# Swapping residues in a nanobody against a Halobaculum DUF7344 domain-containing protein

Target, the DUF7344 protein (possibly one domain of it): MDQGGRPITTDAALRLLAERQRRAVVRRLADAEEPVTVESLAASLATTTSDVAGVRIGLRHSHLPKLHDADVIDYDAEDGTVRRGPRFDAVASLLRTVTAHRELGDGSDRSTSE

Starting nanobody, numbered sequentially along the chain: QVQLQESGGGLVQAGGSLRLSCAASGSISSFDSIGWYRQAPGKLRELVAAILGADMIIYADSVKGRFTISRDNAKNTVYLQMNSLKAEDTAVYYCNADRRVRRRDYNYWGQGTQVTVSS

Co-folded model of the target and the binder:
């Protein structure tokens, strides 16, 4: 681990956020009361339910450990629970910044009305 | 519903180049992410390259310096230029895009295009 105690680099954060399921985890944790369970994450990430078990396996064995190792989340594999980690706020802020939807904005663009 | 259609795959000699295209049926400027994944037989699908948001580009370490992702918003198309190809690049390459609308996530996959690198 090359980032113990110091801010995460932009490159490292973007590599974590390249995967949709990791973006979804970060977004869910930003809005949720802690802790969030792996089961509730898997359920929320399923858009077609034919392979929810596969989503859960990917979370447990790839995505949650990677976010944990980067100090973005605190993943307790024994309990199956996830909390925000020390680097969470920086990564969540970066995600919002780089994925802001201009086309689908909040509808606050009527300042030019006649 | 966005549809993604890949093209440009094929057979190529090691050291050669290939350019993949992914045509989208809607505007690609609205996507949270659009990019390329690949899956070799018996292996998990893995990220190759993606554009996150407007212009943040991410590459897998295994392709960095050899592959270049780009897009043409006017054509709603994303490209993967693959240079210095190796046998280990042999895989089915998939286009993937994500869009978030009013806090709902939408994920789209293309059908895939085969890339085979022979020595």
């Amino acid at each position: 681990m090359d980032q113990g105690g110091r801010p995460i680099t932009t490159d490292a954060a973007l590599r974590l956020l390249a995967e949709r399921q990791r973006r979804a985890v970060v977004r869910r944790l930003a809005d949720a009361e802690e802790p969030v369970t792996v089961e509730s994450l898997a359920a929320s990430l399923a858009t077609t339910t034919s392979d929810v078990a596969g989503v859960r396996i990917g979370l447990r064995h790839s995505h949650l450990p990677k976010l944990h190792d980067a100090d973005v989340i605190d993943y307790d594999a024994e309990d199956g629970t996830v909390r925000r980690g020390p680097r969470f706020d920086a990564v969540a802020s970066l995600l919002r910044t780089v994925t802001a939807h201009r086309e689908l904005g909040d509808g606050s663009d009527r300042s030019t009305s006649e | 519903q966005v549809q993604l259609q890949e093209s440009g795959g094929g057979l190529v000699q090691a050291g050669g180049s290939l350019r993949l295209s992914c045509a989208a049926s809607g505007s690609i400027s609205s996507f949270d992410s659009i990019g390329w994944y690949r899956q070799a037989p018996g292996k998990l699908r893995e990220l190759v390259a993606a554009i996150l948001g407007a212009d943040m580009i991410i590459y897998a370490d295994s392709v960095k310096g050899r592959f270049t992702i780009s897009r043409d918003n006017a054509k709603n198309t994303v490209y993967l230029q693959m240079n210095s190809l190796k046998a280990e690049d042999t895989a089915v390459y998939y286009c993937n895009a994500d869009r978030r609308v009013r806090r709902r996530d939408y994920n789209y996959w293309g059908q895939g295009t085969q890339v085979t690198v022979s020595s």

All structures and binding outcomes here are computed, not measured.

## 1. p.Asp32Asn + p.Arg103His

With p.Asp32Asn + p.Arg103His, the binder's predicted hold on the target loosens sharply. In the starting design, CDR1 Asp32 forms a salt bridge with target Arg27 and rests against target Thr99, while CDR3 Arg103 has no lasting contact. The mutant cannot be placed reliably. Losing the acid is a plausible cause, but the swaps are not separated.

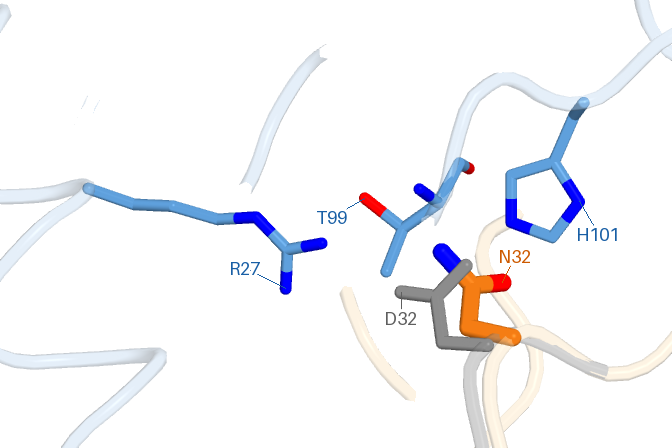
Binder p.Asp32Asn on the earlier pose near target Arg27, Thr99 and His101, with the old side chain gray, the new one orange and target residues blue. Dashes in these pictures mark polar contacts in a single prediction; the text goes by what most predictions agree on, which may be fewer bonds.

## 2. p.Gly53Thr + p.Arg99Leu

Relative to the working design, p.Gly53Thr + p.Arg99Leu is predicted to bind far worse. CDR2 Gly53 grazes target Val98 and Thr99, and CDR3 Arg99 makes no consistent contact. No dependable pose emerges. A branched threonine may not fit where glycine sits, though either swap could be responsible.

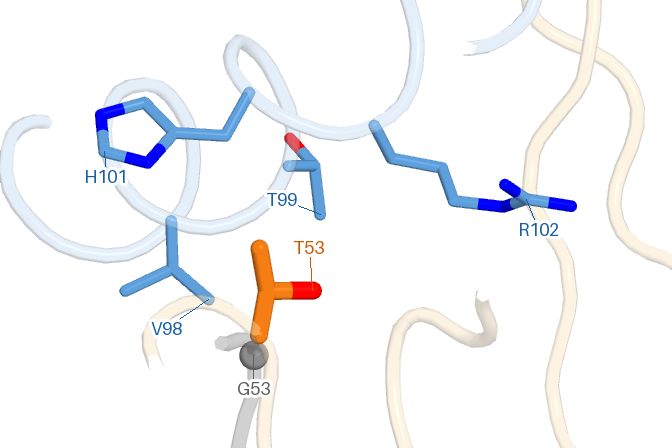
Binder p.Gly53Thr near target Val98 and Thr99.

## 3. p.Gly53Leu + p.Met56Leu

If p.Gly53Leu + p.Met56Leu is introduced, binding is expected to weaken greatly. Both sit in CDR2, where Met56 lies against target Leu14 and Val98. The mutant's pose is uncertain. Leucine could crowd position 53, or fit that hydrophobic patch less well than flexible methionine.

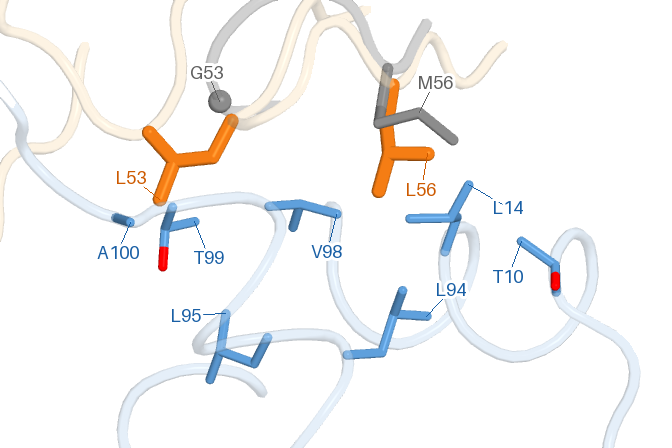
Binder p.Gly53Leu + p.Met56Leu on the earlier pose, near target Leu14, Val98 and Thr99.

## 4. p.Arg100Tyr

Note on p.Arg100Tyr: predicted binding goes up. CDR3 Arg100 presses against target Arg27, putting two positive charges together. Tyrosine keeps the packing and hydrogen-bonds to target Asp31, so relief of repulsion is a likely explanation. The pose shifts, adding hydrogen bonds from binder Ser33 to target Arg23 and from binder Tyr37 to the backbone of target Arg20. This becomes the working design.

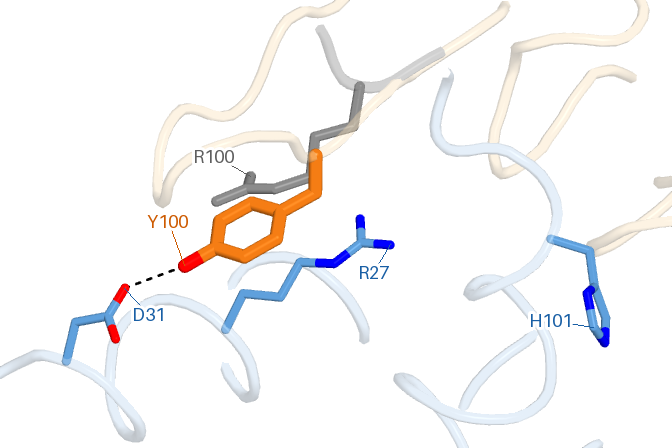
Binder p.Arg100Tyr with target Arg27 and Asp31.

## 5. p.Val101Thr

The computed binding call for p.Val101Thr is a loss. Neither side chain at this CDR3 position holds a contact with the target, so the interface offers no explanation. Valine stays.

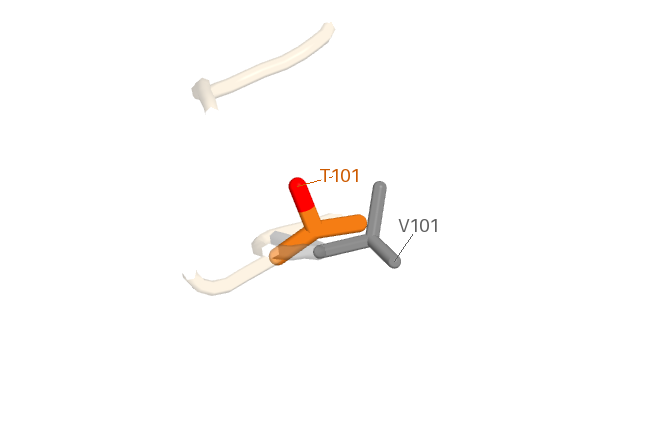
Binder p.Val101Thr, with the old binder laid onto the new pose and no target residue close enough to draw.

## 6. p.Ile28Gly

The swap p.Ile28Gly is predicted to impair binding. This CDR1 position has no stable target contact before or after. Glycine might make the loop floppier, but that is conjecture, and isoleucine is kept.

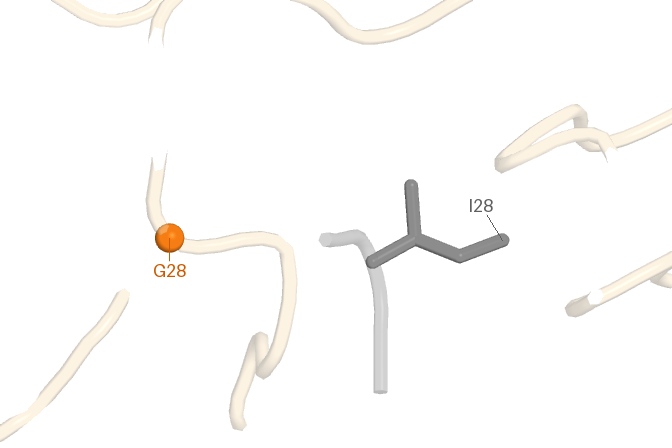
Binder p.Ile28Gly, with the old binder laid onto the new pose and no target residue within drawing range.

## 7. p.Ala54Arg + p.Asn107Asp

With p.Ala54Arg + p.Asn107Asp, the modelled hold tightens. CDR3 Asn107 only packs against target Arg20. Aspartate adds a salt bridge to it, packing against target Thr47, and hydrogen bonds to target Thr47 and Thr49. In CDR2, Ala54 brushes target Val98, whereas Arg54 sits near the like charge of target Arg102.

Binder Asp105 also pairs with target Arg28 and binder Trp109 settles against target Thr49, while the three hydrogen bonds gained in mutant 4 disappear. The aspartate looks more helpful than the arginine, but neither is tested alone. Both carry forward.

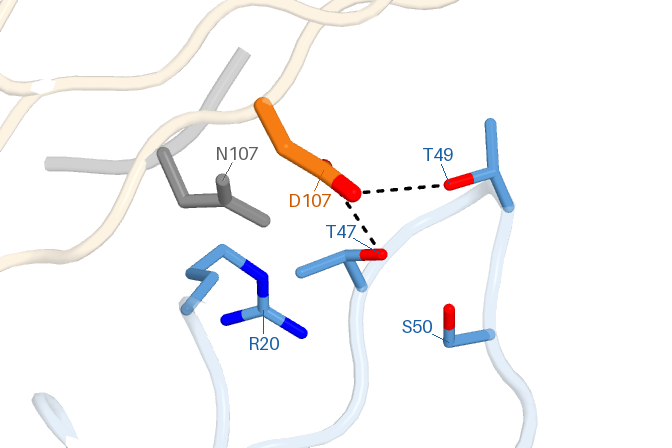
Binder p.Asn107Asp with target Arg20, Thr47 and Thr49.

## 8. p.Gly53Ser

Compared with the working design, p.Gly53Ser is expected to bind less well. Where glycine only skims target Val98, serine hydrogen-bonds to its backbone. However, neighbouring binder Leu52 loses its packing against target Leu17, Arg23 and Val98. Even a small side chain seems to unseat that leucine, at a cost the new bond does not repay.

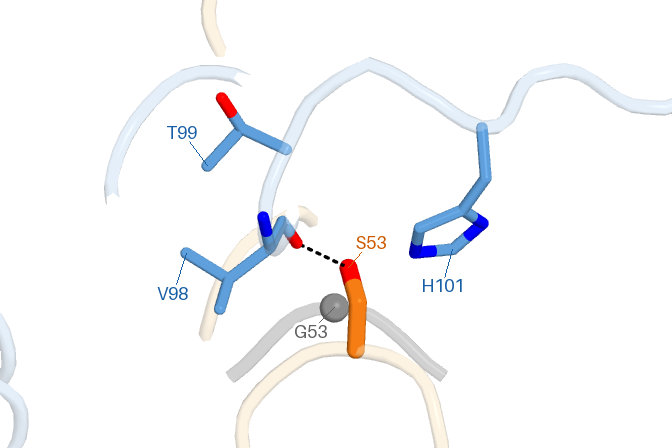
Binder p.Gly53Ser beside target Val98 and Thr99.

## 9. p.Asp105Tyr

If p.Asp105Tyr goes into the binder, predicted binding stays about the same. CDR3 Asp105 gives up its salt bridge with target Arg28. The tyrosine lies against target Arg20, Ala24 and Arg27 and hydrogen-bonds to the last, while binder Asp32 gains a salt bridge with target Arg23. The trade appears even, and the working design keeps aspartate.

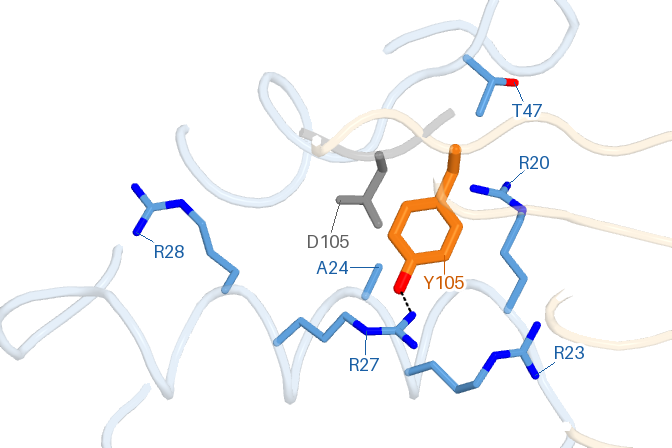
Binder p.Asp105Tyr among target Arg20, Ala24, Arg27 and Arg28.

## 10. p.Leu52Arg + p.Asp107Ser

For p.Leu52Arg + p.Asp107Ser, predicted binding drops steeply, and no trustworthy pose remains. The first swap puts a positive charge where CDR2 Leu52 nestles against target Leu17, Arg23 and Val98. The second removes the acid that pairs with target Arg20. Either could plausibly hurt.

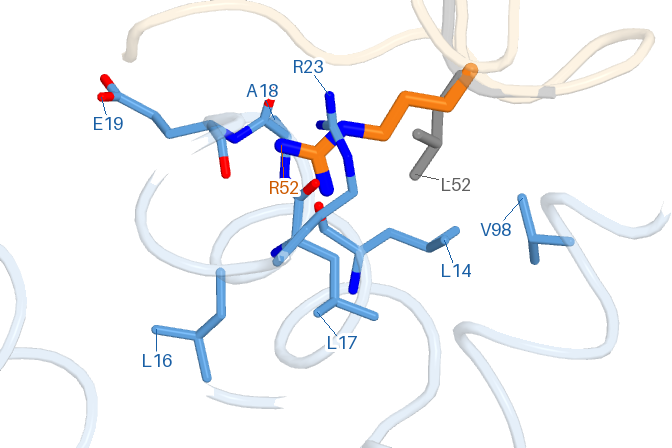
Binder p.Leu52Arg on the earlier pose, near target Leu17, Arg23 and Val98.

## 11. p.Arg103Gly + p.Asp107Asn

The computed call for p.Arg103Gly + p.Asp107Asn is essentially no change. Binder Arg103 by now forms a salt bridge with target Asp31, which glycine cannot. Binder Asn107 retains only the packing against target Arg20, and the Asp105–Arg28 and Trp109–Thr49 contacts from mutant 7 go too.

The pose shifts, perhaps compensating: binder Asp105 pairs with target Arg20, binder Tyr37 bonds to that residue's backbone, and binder Leu44 meets target Ile57. The working design is unchanged.

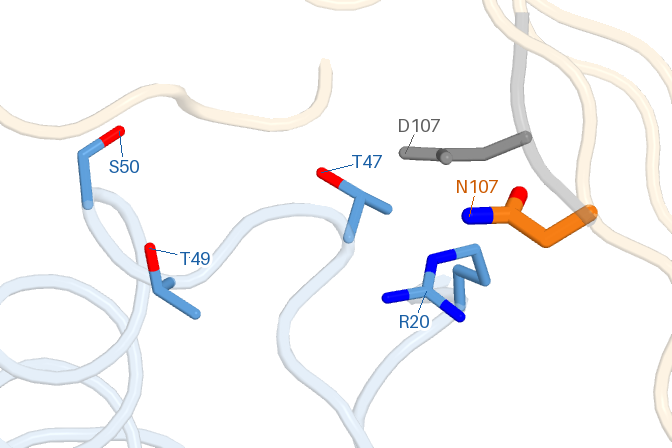
Binder p.Asp107Asn near target Arg20, Thr47 and Thr49.

## 12. p.Ser30Leu + p.Asp107Lys

The pair p.Ser30Leu + p.Asp107Lys is predicted to impair binding severely, leaving the pose unresolved. CDR1 Ser30 only just reaches target His101, while binder Asp107 engages target Arg20, Thr47 and Thr49. Lysine would turn attraction to that arginine into repulsion, although the bulkier leucine may share the blame.

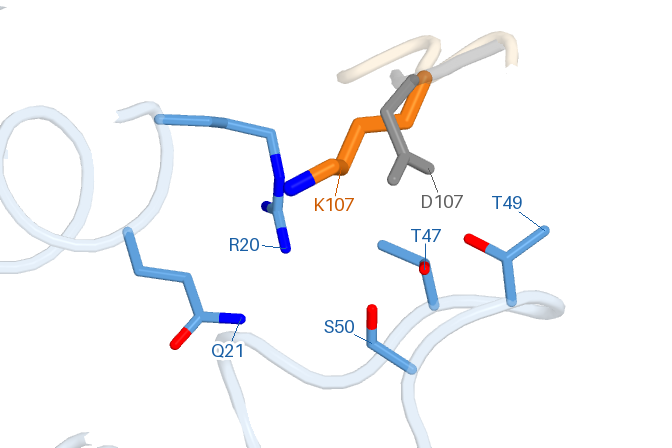
Binder p.Asp107Lys on the earlier pose, near target Arg20, Thr47 and Thr49.

## 13. p.Gly53Asp

With p.Gly53Asp, the predicted grip loosens. The aspartate makes only glancing contact with target Val98, Thr99 and Ala100. Binder Asp107 gains a hydrogen bond to target Ser50, but binder Leu52 comes away from target Leu17 and Arg23. As with serine, a side chain at 53 apparently disturbs its neighbour.

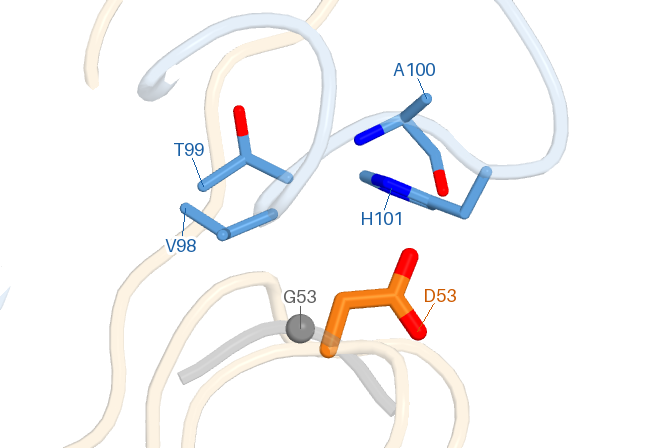
Binder p.Gly53Asp beside target Val98, Thr99 and Ala100.

## 14. p.Phe31Lys + p.Arg54Phe

Against the working design, p.Phe31Lys + p.Arg54Phe is predicted to bind worse. CDR1 Phe31 grazes target His101, whereas lysine packs against it and hydrogen-bonds to the backbone of target Arg102. Binder Phe54 removes the like-charge pairing with Arg102 but only brushes target Val98 and Ala100.

Binder Tyr37, Leu52 and Asp98 gain contacts with target Arg20, Ala18 and Arg27, respectively. Yet binder Asp32 loses both target Arg27 and Thr99, which may outweigh those gains.

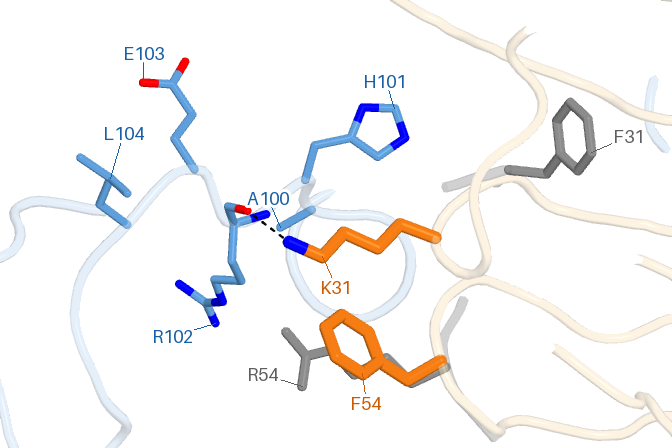
Binder p.Phe31Lys + p.Arg54Phe near target Ala100, His101 and Arg102.

## 15. p.Asp32Ala + p.Tyr100Ala

If p.Asp32Ala + p.Tyr100Ala is introduced, binding is expected to weaken drastically, with no credible pose. Binder Asp32 supplies a salt bridge to target Arg27 and packs against target Thr99, and binder Tyr100 leans on the same arginine. Two alanines presumably strip Arg27 of both partners, though their separate costs are unknown.

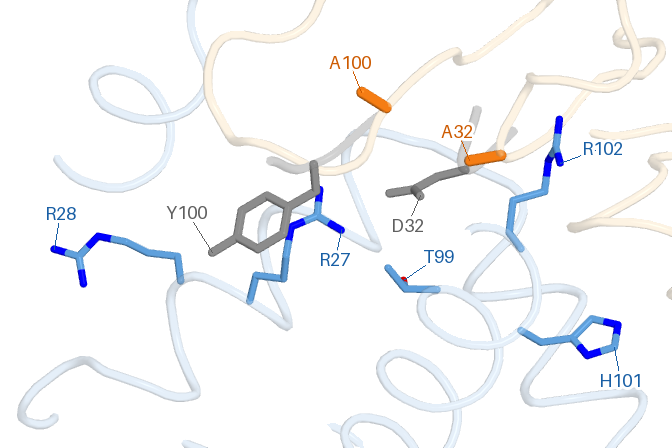
Binder p.Asp32Ala + p.Tyr100Ala near target Arg27 and Thr99.

## 16. p.Phe31Leu + p.Arg103Gly

Note on p.Phe31Leu + p.Arg103Gly: modelled binding rises. Binder Leu31 grazes target His101 just as phenylalanine does, and Gly103 gives up the salt bridge with target Asp31, so the swapped residues' contacts do not explain the gain.

Elsewhere, binder Asp32 leaves target Thr99 to pack and pair with target Arg23. Binder Asp105 packs against target Arg20, while binder Asp107 loses its salt bridge there. This rearrangement may help, but neither swap can be credited alone. Both are kept.

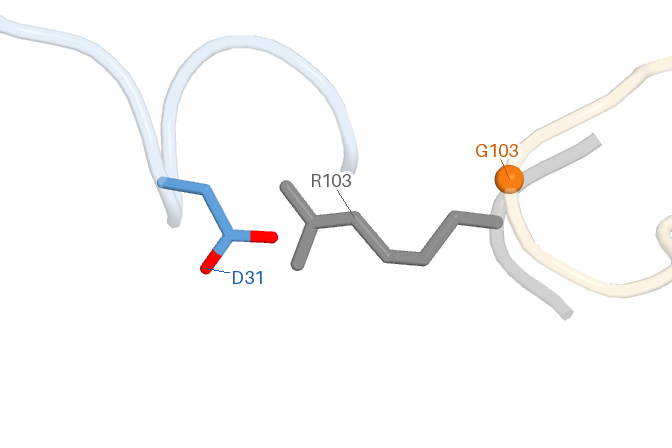
Binder p.Arg103Gly near target Asp31.

## What the predictions favor for this target

The best design overall is mutant 16, carrying p.Phe31Leu + p.Ala54Arg + p.Arg100Tyr + p.Arg103Gly + p.Asn107Asp. It has a confidently modelled interface and is predicted to bind far better than the starting nanobody.

Final sequence: QVQLQESGGGLVQAGGSLRLSCAASGSISSLDSIGWYRQAPGKLRELVAAILGRDMIIYADSVKGRFTISRDNAKNTVYLQMNSLKAEDTAVYYCNADRYVRGRDYDYWGQGTQVTVSS

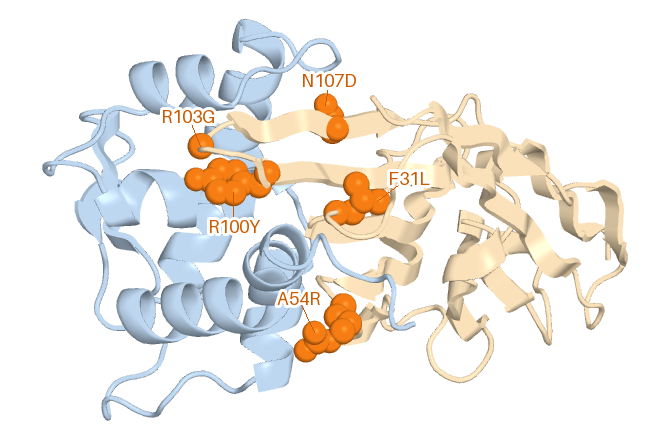
The final complex, with the target pale blue, the binder pale orange and side chains that differ from the start as orange spheres.

The predictions favor acidic and aromatic side chains facing the target's helical arginines. Binder Asp32 pairs with target Arg23 and Arg27, Asp98 with Arg23, and framework Asp61 with Arg15. Binder Tyr100 against target Arg27 is the only gain traced to a single swap. Position 105 accepts aspartate or tyrosine. Binder Asp107 hydrogen-bonds to target Thr47 and Thr49, though asparagine is tolerated alongside Gly103.

The hydrophobic patch of target Leu14, Leu17, Ala18 and Val98 is covered by nonpolar binder Leu52, Met56 and Ile58. Glycine is preferred at binder position 53, apparently because it lets Leu52 stay seated.

The predictions argue against placing a positive charge next to target Arg27 and, less directly, against one at binder position 52 or 107 or removing the acid at 32. They also favor keeping binder Ile28 and Val101, even though neither holds a target contact.